Scientist: How does a small helical binder grip a surface crowded with arginines and lysines, yet dotted with acids and hydrophobic side chains? That is the problem posed by this transmembrane protein from Pseudomonadota.

The target sequence, possibly a single domain, is: MTAGVDWAQPWFVPWAGPGRLAEAALAAGRSTAEALAAAGPAPVRFVPQEALPAGTPYERFVHETGCCPVRPGLHDFFNGIVWLGLPRTKRRLNQLQAQQIAAHGVGGARGPVRDAITVLDENGALLQAPPPLWDALLARDWRRLFVELRPRWAQARLLVVGHALLEKLAAPRKDLTAHVWREPCPAAEPAQADAWLAGRCTAQALAAKPFTPLPVLGVPGWWAPNENFSFYDDSLVFRPRRGP

Our starting minibinder is: MPERFKEILKIKDELRERFTNFEQFKDYVKNYYYDDDDDEDSDFFYRIKDSDIKKLYKEIFDNR

Folding the sequences together gives this model.
């Protein structure tokens, strides 16, 4: 189940507390839902997937019942880990999803609020960094960000919060990209970031598409190949801004 | 096939060499359009269907 997850990897370190506890419970033969429940307090009760009635929208079920259906596998495992580490944010995002479903119905095309929640929830990240790093990131000046300003990363921290991105990072691939919340995070540790991010997640803020891309394996110290700076010559991954 | 895929088709040879399966390709294509400051590309991101991306994938990788 958690084979391939190395909790010492930089993107997993912030999650290792609940992650190792849940992993130990899985190794003891417990279900994923039971393992997540054993890993710490959460604002939802983790239940087997079978508790979700057919045809019921997942987000509405979670909101109305306080139960989070969990399948086996890394996808739902990391979703649960993020619930444990960012309980206020996940609850806020679920509340907003339920409000959008109630206002606009279940089905086909989703509005910008739900789309942005999906982006944050699956591939989101938070960046605590000095202004020169933020300026380079927003300009998509990748060599400035990762090479010229490389020593400044000692005063920066990237927190991957998107559970799909955490899942993908169990088997790193060069093009993996975070959608970083476009405001400097004051403290990119789960407990401290949670209250801040929950307060930022309003329908208005999310509808503004508040993200900027960051190829995560370019972060200094995150992946050995980036110690050779030709790594950043890859224009498929490190793409300049296209518009003015 | 959506008109906006013209730009990504310009790099099809590099894409063919980089990606080994549809899921990796889909992930890349979505990020390609989501990250644009152009409002039309941002709107296109939300309108892209998996079936559109699958057609693009076949065009680049199958050549049949």
């Amino acid at each position: 189940m958690t084979a391939g997850v190395d909790w010492a990897q930089p993107w997993f370190v912030p999650w290792a507390g609940p992650g190792r506890l849940a992993e130990a419970a899985l190794a003891a033969g417990r279900s994923t839902a039971e393992a997540l429940a054993a890993a710490g307090p959460a604002p939802v009760r983790f239940v087997p997937q079978e508790a979700l009635p057919a045809g019921t929208p997942y987000e509405r079920f979670v909101h109305e019942t306080g139960c989070c259906p969990v399948r086996p596998g890394l996808h739902d495992f990391f979703n649960g880990i993020v619930w444990l580490g960012l309980p206020r944010t996940k609850r806020r995002l679920n509340q907003l999803q339920a409000q959008q479903i109630a206002a606009h119905g279940v089905g086909g095309a989703r509005g910008p609020v739900r789309d942005a929640i999906t982006v944050l929830d699956e591939n989101g990240a938070l960046l605590q960094a000095p202004p020169p790093l933020w300026d380079a990131l927003l300009a998509r000046d990748w060599r400035r960000l990762f090479v010229e300003l490389r020593p400044r990363w000692a005063q920066a921290r990237l927190l991957v919060v998107g559970h799909a991105l955490l899942e993908k990072l169990a088997a790193p691939r060069k093009d993996l990209t975070a959608h970083v919340w476009r405001e400097p995070c004051p403290a990119a540790e789960p407990a401290q970031a949670d209250a801040w991010l929950a307060g930022r997640c309003t329908a208005q803020a999310l509808a503004a598409k508040p993200f900027t891309p960051l190829p995560v394996l370019g972060v200094p110290g995150w992946w050995a190949p980036n110690e050779n700076f030709s790594f950043y010559d890859d224009s498929l991954v490190f793409r300049p801004r296209r518009g003015p | 096939m959506p008109e906006r895929f013209k730009e990504i088709l310009k790099i099809k040879d590099e894409l063919r060499e980089r990606f080994t399966n549809f899921e990796q390709f889909k992930d890349y294509v979505k990020n390609y359009y989501y990250d644009d400051d152009d409002d039309e590309d941002s709107d296109f991101f939300y309108r892209i269907k998996d079936s559109d991306i699958k057609k693009l994938y076949k065009e680049i990788f199958d050549n049949r």

Colleague: Every structure and outcome here is a model's prediction, untested by experiment. We compare each mutant with the template, the best design so far.

Scientist: What happens with F19->L + D27->Y + Y32->E + Y34->I in the binder?

Colleague: Predicted binding is weaker. Y27 packs against the target but gives up salt bridges to its K168 and R173. E32 loses hydrogen bonds to target R239 and R242, while L19 and I34 retain little contact. Any of these could contribute.

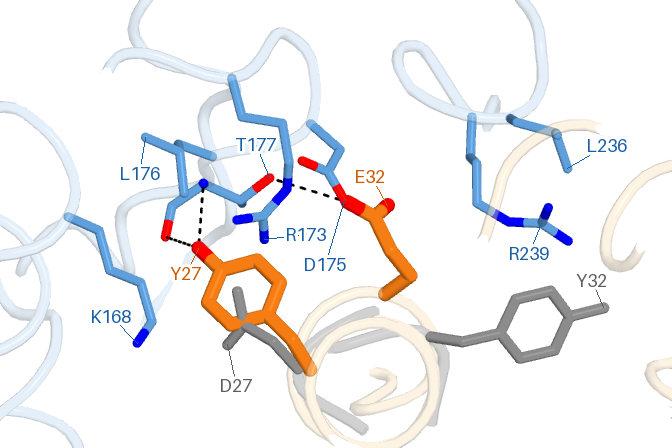
D27->Y and Y32->E near target K168, R173 and R239, with old side chains gray, new ones orange and target residues blue. Only one of the repeated predictions is pictured each time, with dashes for its possible hydrogen bonds; the text goes by what most predictions agree on, which may be fewer bonds.

Scientist: And E14->K + R18->Y + D27->R + F45->Y?

Colleague: Predicted affinity falls sharply, and no reliable binding arrangement emerges. R18's salt bridge to target D234 is removed, and R27 would face the positive K168 and R173, but the cause cannot be isolated.

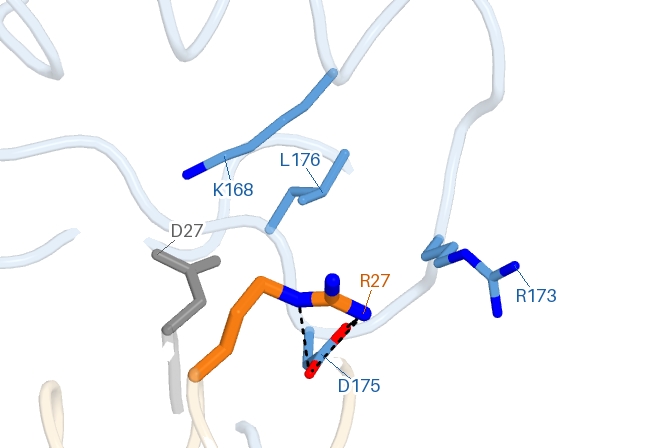
D27->R beside target K168, R173 and D175.

Scientist: What about Y46->K, in helix 3?

Colleague: Predicted binding is about the same. The tyrosine rests against target D115 and K209, whereas lysine pairs with D115, perhaps an even trade.

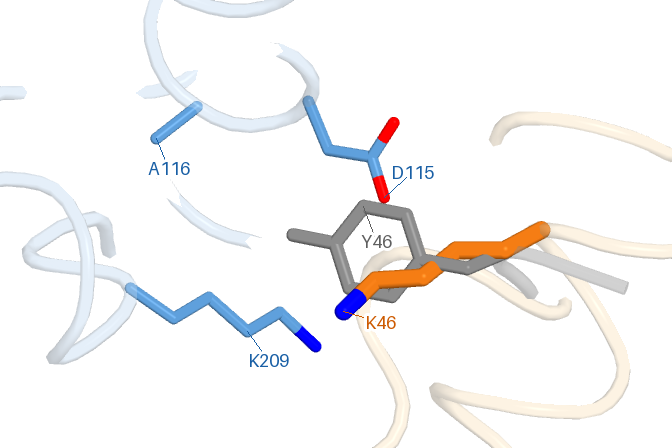
Y46->K with target D115, A116 and K209.

Scientist: How does R18->N fare, in helix 1?

Colleague: It underperforms in silico. Asparagine still touches target L236 but is short and neutral, so the salt bridge to D234 disappears. Binder Y28 also loses its hydrogen bond to the L236 backbone.

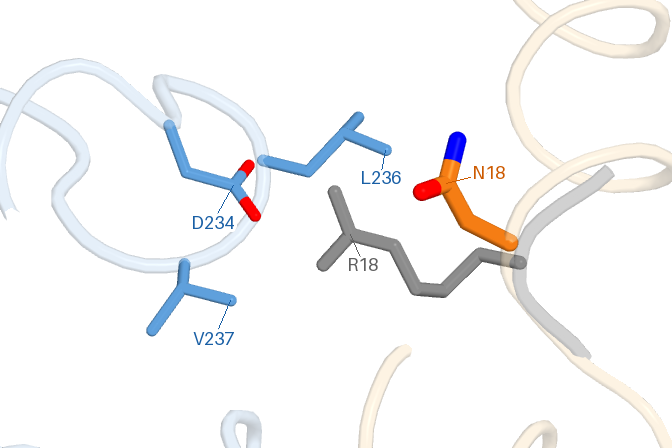
R18->N near target D234, L236 and V237.

Scientist: Suppose we combine R18->F + Y28->V + Y32->D + Y33->R?

Colleague: That is computed to be highly unfavorable, with no dependable placement of the binder. It removes R18's charge along with tyrosines that hydrogen-bond to target L236, R239 and R242, so several losses may add up.

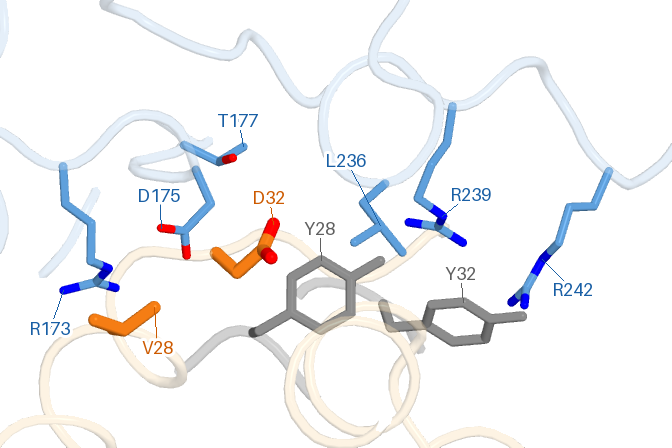
Y32->D and Y28->V, laid onto the template's pose, near target L236, R239 and R242.

Scientist: What of E14->L + D27->N + D35->R + D41->S?

Colleague: Predicted affinity holds steady. L14 still contacts target L236, and N27 keeps a hydrogen bond to K168. R35 sits among target arginines and S41 drops the salt bridge to R242, but binder Y34 gains contacts with F211 through P213, possibly compensating.

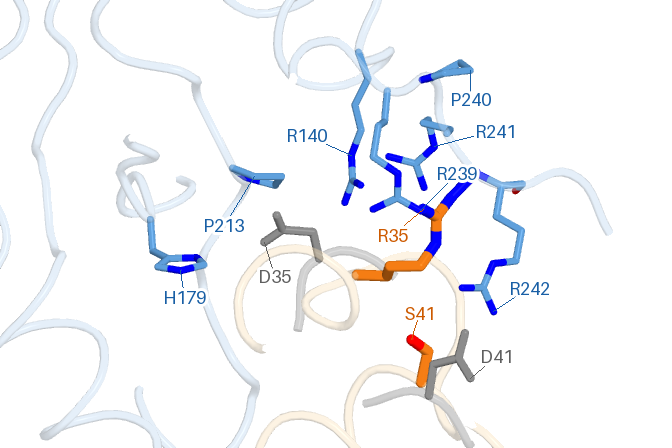
D35->R and D41->S near target R140, R239 and R242.

Scientist: Does Q24->M, in helix 2, make a difference?

Colleague: Essentially none to predicted binding. Both side chains lie against target R173, suggesting that this contact needs no amide.

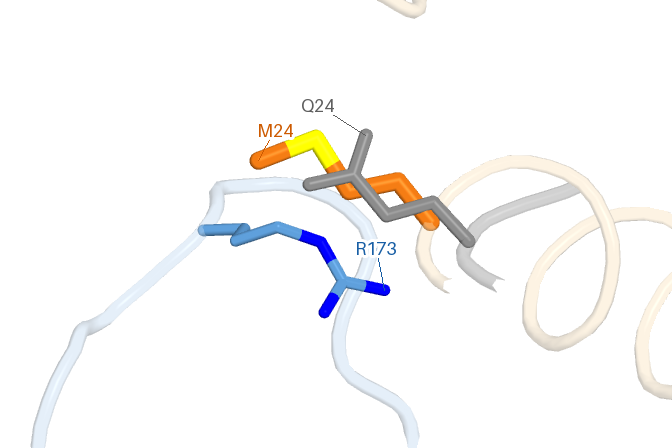
Q24->M against target R173.

Scientist: And Y32->F + D35->Q + D37->E + Y46->F?

Colleague: The mutant matches the template in silico. F32 keeps its hold on target R239 but not R242, and Q35 makes little contact. E37 preserves the salt bridge to R241, F46 packs against D115 and V119, and new salt bridges elsewhere may offset the losses.

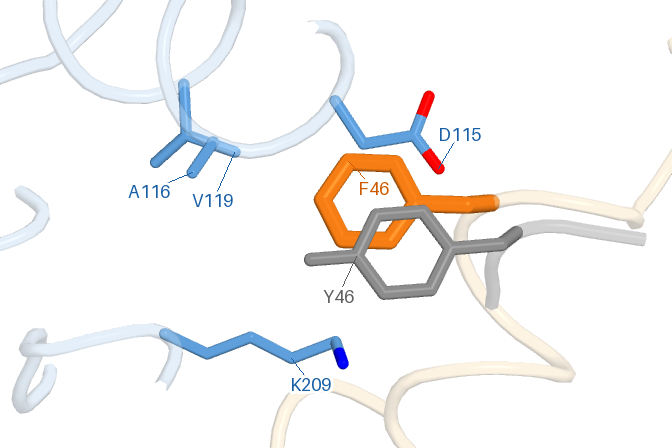
Y46->F with target D115, V119 and K209.

Scientist: What does L15->Q do?

Colleague: Predicted affinity falls. Leucine only grazes target L236, while glutamine packs there and hydrogen-bonds to S235. However, binder F19 leaves target D175, Y28 loses its bond to the L236 backbone, and Y34 leaves F211. The local gain may come at its neighbors' expense.

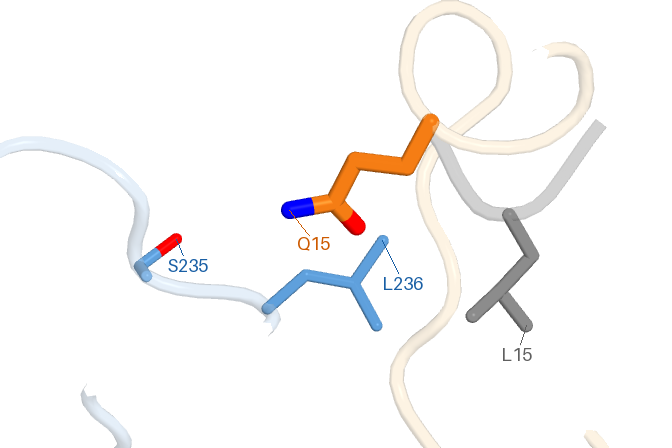
L15->Q near target S235 and L236, with the old binder laid onto the new pose.

Scientist: How about R18->G?

Colleague: Predicted binding weakens. Glycine gives up both the salt bridge to target D234 and the packing on L236. Asparagine keeps that packing and also underperforms, so the charge pair is probably what matters.

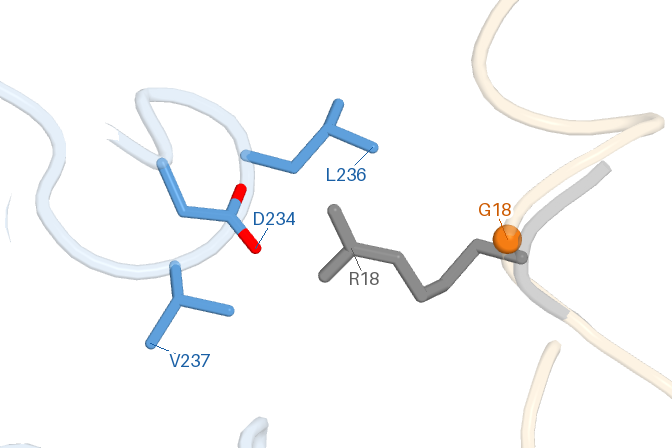
R18->G near target D234 and L236.

Scientist: And D27->G, in helix 2?

Colleague: The substitution is computed to be unfavorable. The salt bridges to target K168 and R173 vanish, as do some contacts elsewhere. Those bridges apparently outweigh the aspartate's closeness to target D175, though glycine may also loosen the helix.

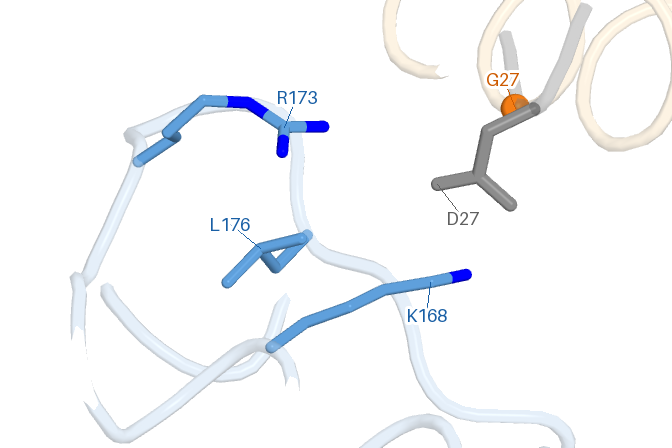
D27->G near target K168, R173 and L176.

Scientist: What about E14->K alone?

Colleague: Predicted binding is stronger, and this mutant becomes the template. Lysine packs on target L236 just as glutamate does, so the local contacts do not explain the gain. Farther away, binder Y34 adds a hydrogen bond to the F211 backbone and packing on P213.

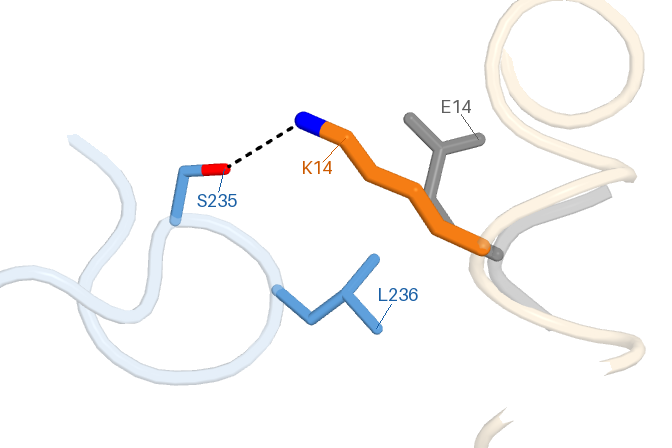
E14->K beside target S235 and L236.

Scientist: On that template, what does D36->A do?

Colleague: It lowers predicted affinity. Here D36, in the loop after helix 2, forms salt bridges with target R140, R182 and R241. Alanine merely brushes R242, and binder D37's new pairing with R140 seems not to make up for it.

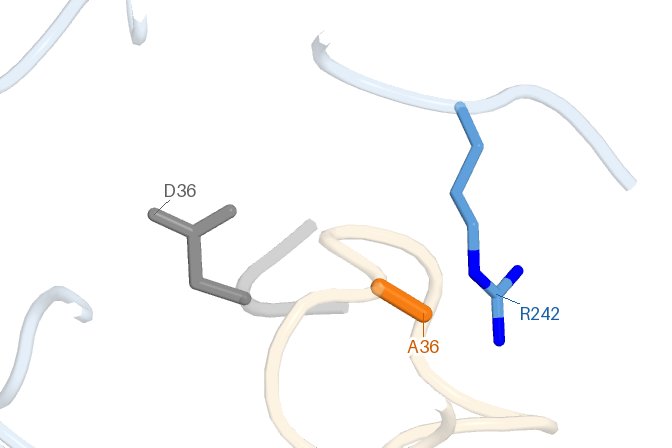
D36->A near target R242, with the old binder laid onto the new pose.

Scientist: And L15->F + R18->N + Y28->F + Y32->R?

Colleague: This mutant underperforms in silico. F15 adds packing on target L236, but N18 forfeits the D234 salt bridge and F28 lacks the hydroxyl that bonds to the L236 backbone. R32 also brings positive charge near R140 and R239. No single culprit is established.

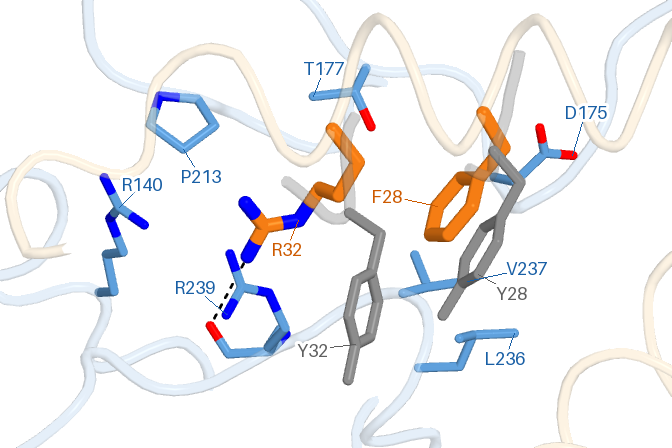
Y32->R and Y28->F with target R140, L236 and R239.

Scientist: What happens with D37->S?

Colleague: Predicted affinity barely moves, although loop positions 36 and 37 both lose their salt bridges to target R241. That pairing appears dispensable here, perhaps because D36 still has other arginine partners.

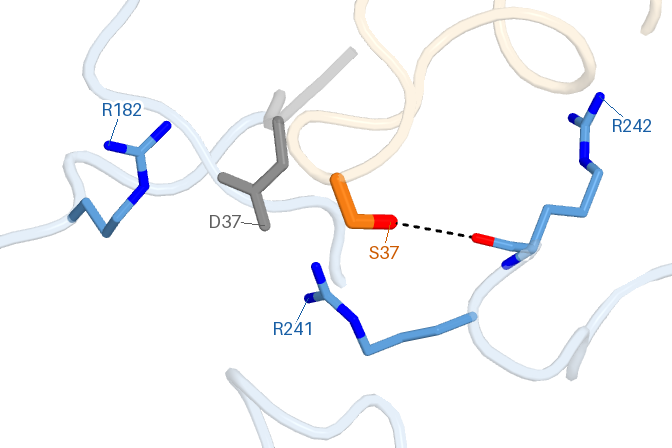
D37->S near target R182, R241 and R242.

Scientist: How does K14->R + Y34->L + D35->E + D36->S fare?

Colleague: It outperforms the template in silico and replaces it. R14 keeps the packing on target L236 and adds a hydrogen bond to S235. L34 gives up F211 and P213 but packs on V119 and H179. E35 switches its salt bridge from R241 to R239 and contacts R140 and P213. S36 sheds the aspartate's salt bridges, while binder Y32 and D37 gain hydrogen bonds to target R242, which may compensate. The credit belongs to the set.

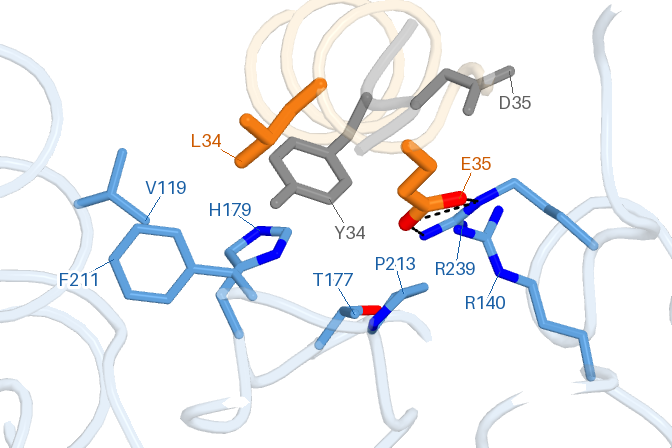
Y34->L and D35->E with target V119, H179, P213 and R239.

Scientist: And I11->S + Y32->D + L34->Q + D37->Q?

Colleague: Predicted binding is much weaker, and the binder shifts position. D32 pairs with target R239 but abandons R242, Q34 loses V119, and Q37 lets go of R241 and R242. S11, like isoleucine, hardly reaches L236. Losing the grip on R242 and the hydrophobic packing together is a plausible cause.

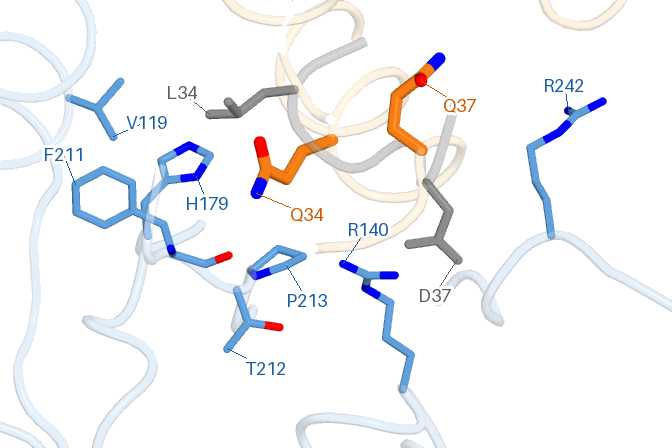
D37->Q and L34->Q near target V119, H179 and R242.

Scientist: Which design comes out best overall?

Colleague: The one carrying E14->R + Y34->L + D35->E + D36->S relative to the start. Its predicted binding is far stronger, and its interface is modelled with confidence.

Its sequence is: MPERFKEILKIKDRLRERFTNFEQFKDYVKNYYLESDDDEDSDFFYRIKDSDIKKLYKEIFDNR

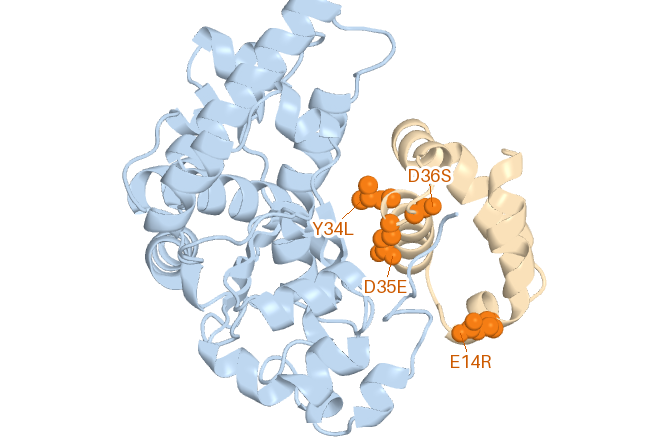
The final complex, with the target pale blue, the binder pale orange and side chains that differ from the start as orange spheres.

Scientist: So what does this target want from a binder?

Colleague: The predictions favor charges matched to their local partners: arginine at binder position 18 for target D234, and aspartate at 27 for K168 and R173. Around target L236, they favor a long basic side chain at 14, leucine at 15 and tyrosine at 28.

The best model also has an aromatic ring at 32 against target R242, leucine at 34 against V119 and H179, and glutamate at 35 for R239, though these preferences rest on combined substitutions. Positions 24 and 46 look tolerant.

The predictions argue against removing the charge at 18, or putting glycine at 27, glutamine at 15 or a charged residue at 32, the last seen only in combinations. The acidic loop depends on context: D36 is costly to remove alone, yet is absent from the best design, where neighboring residues engage the target's arginines.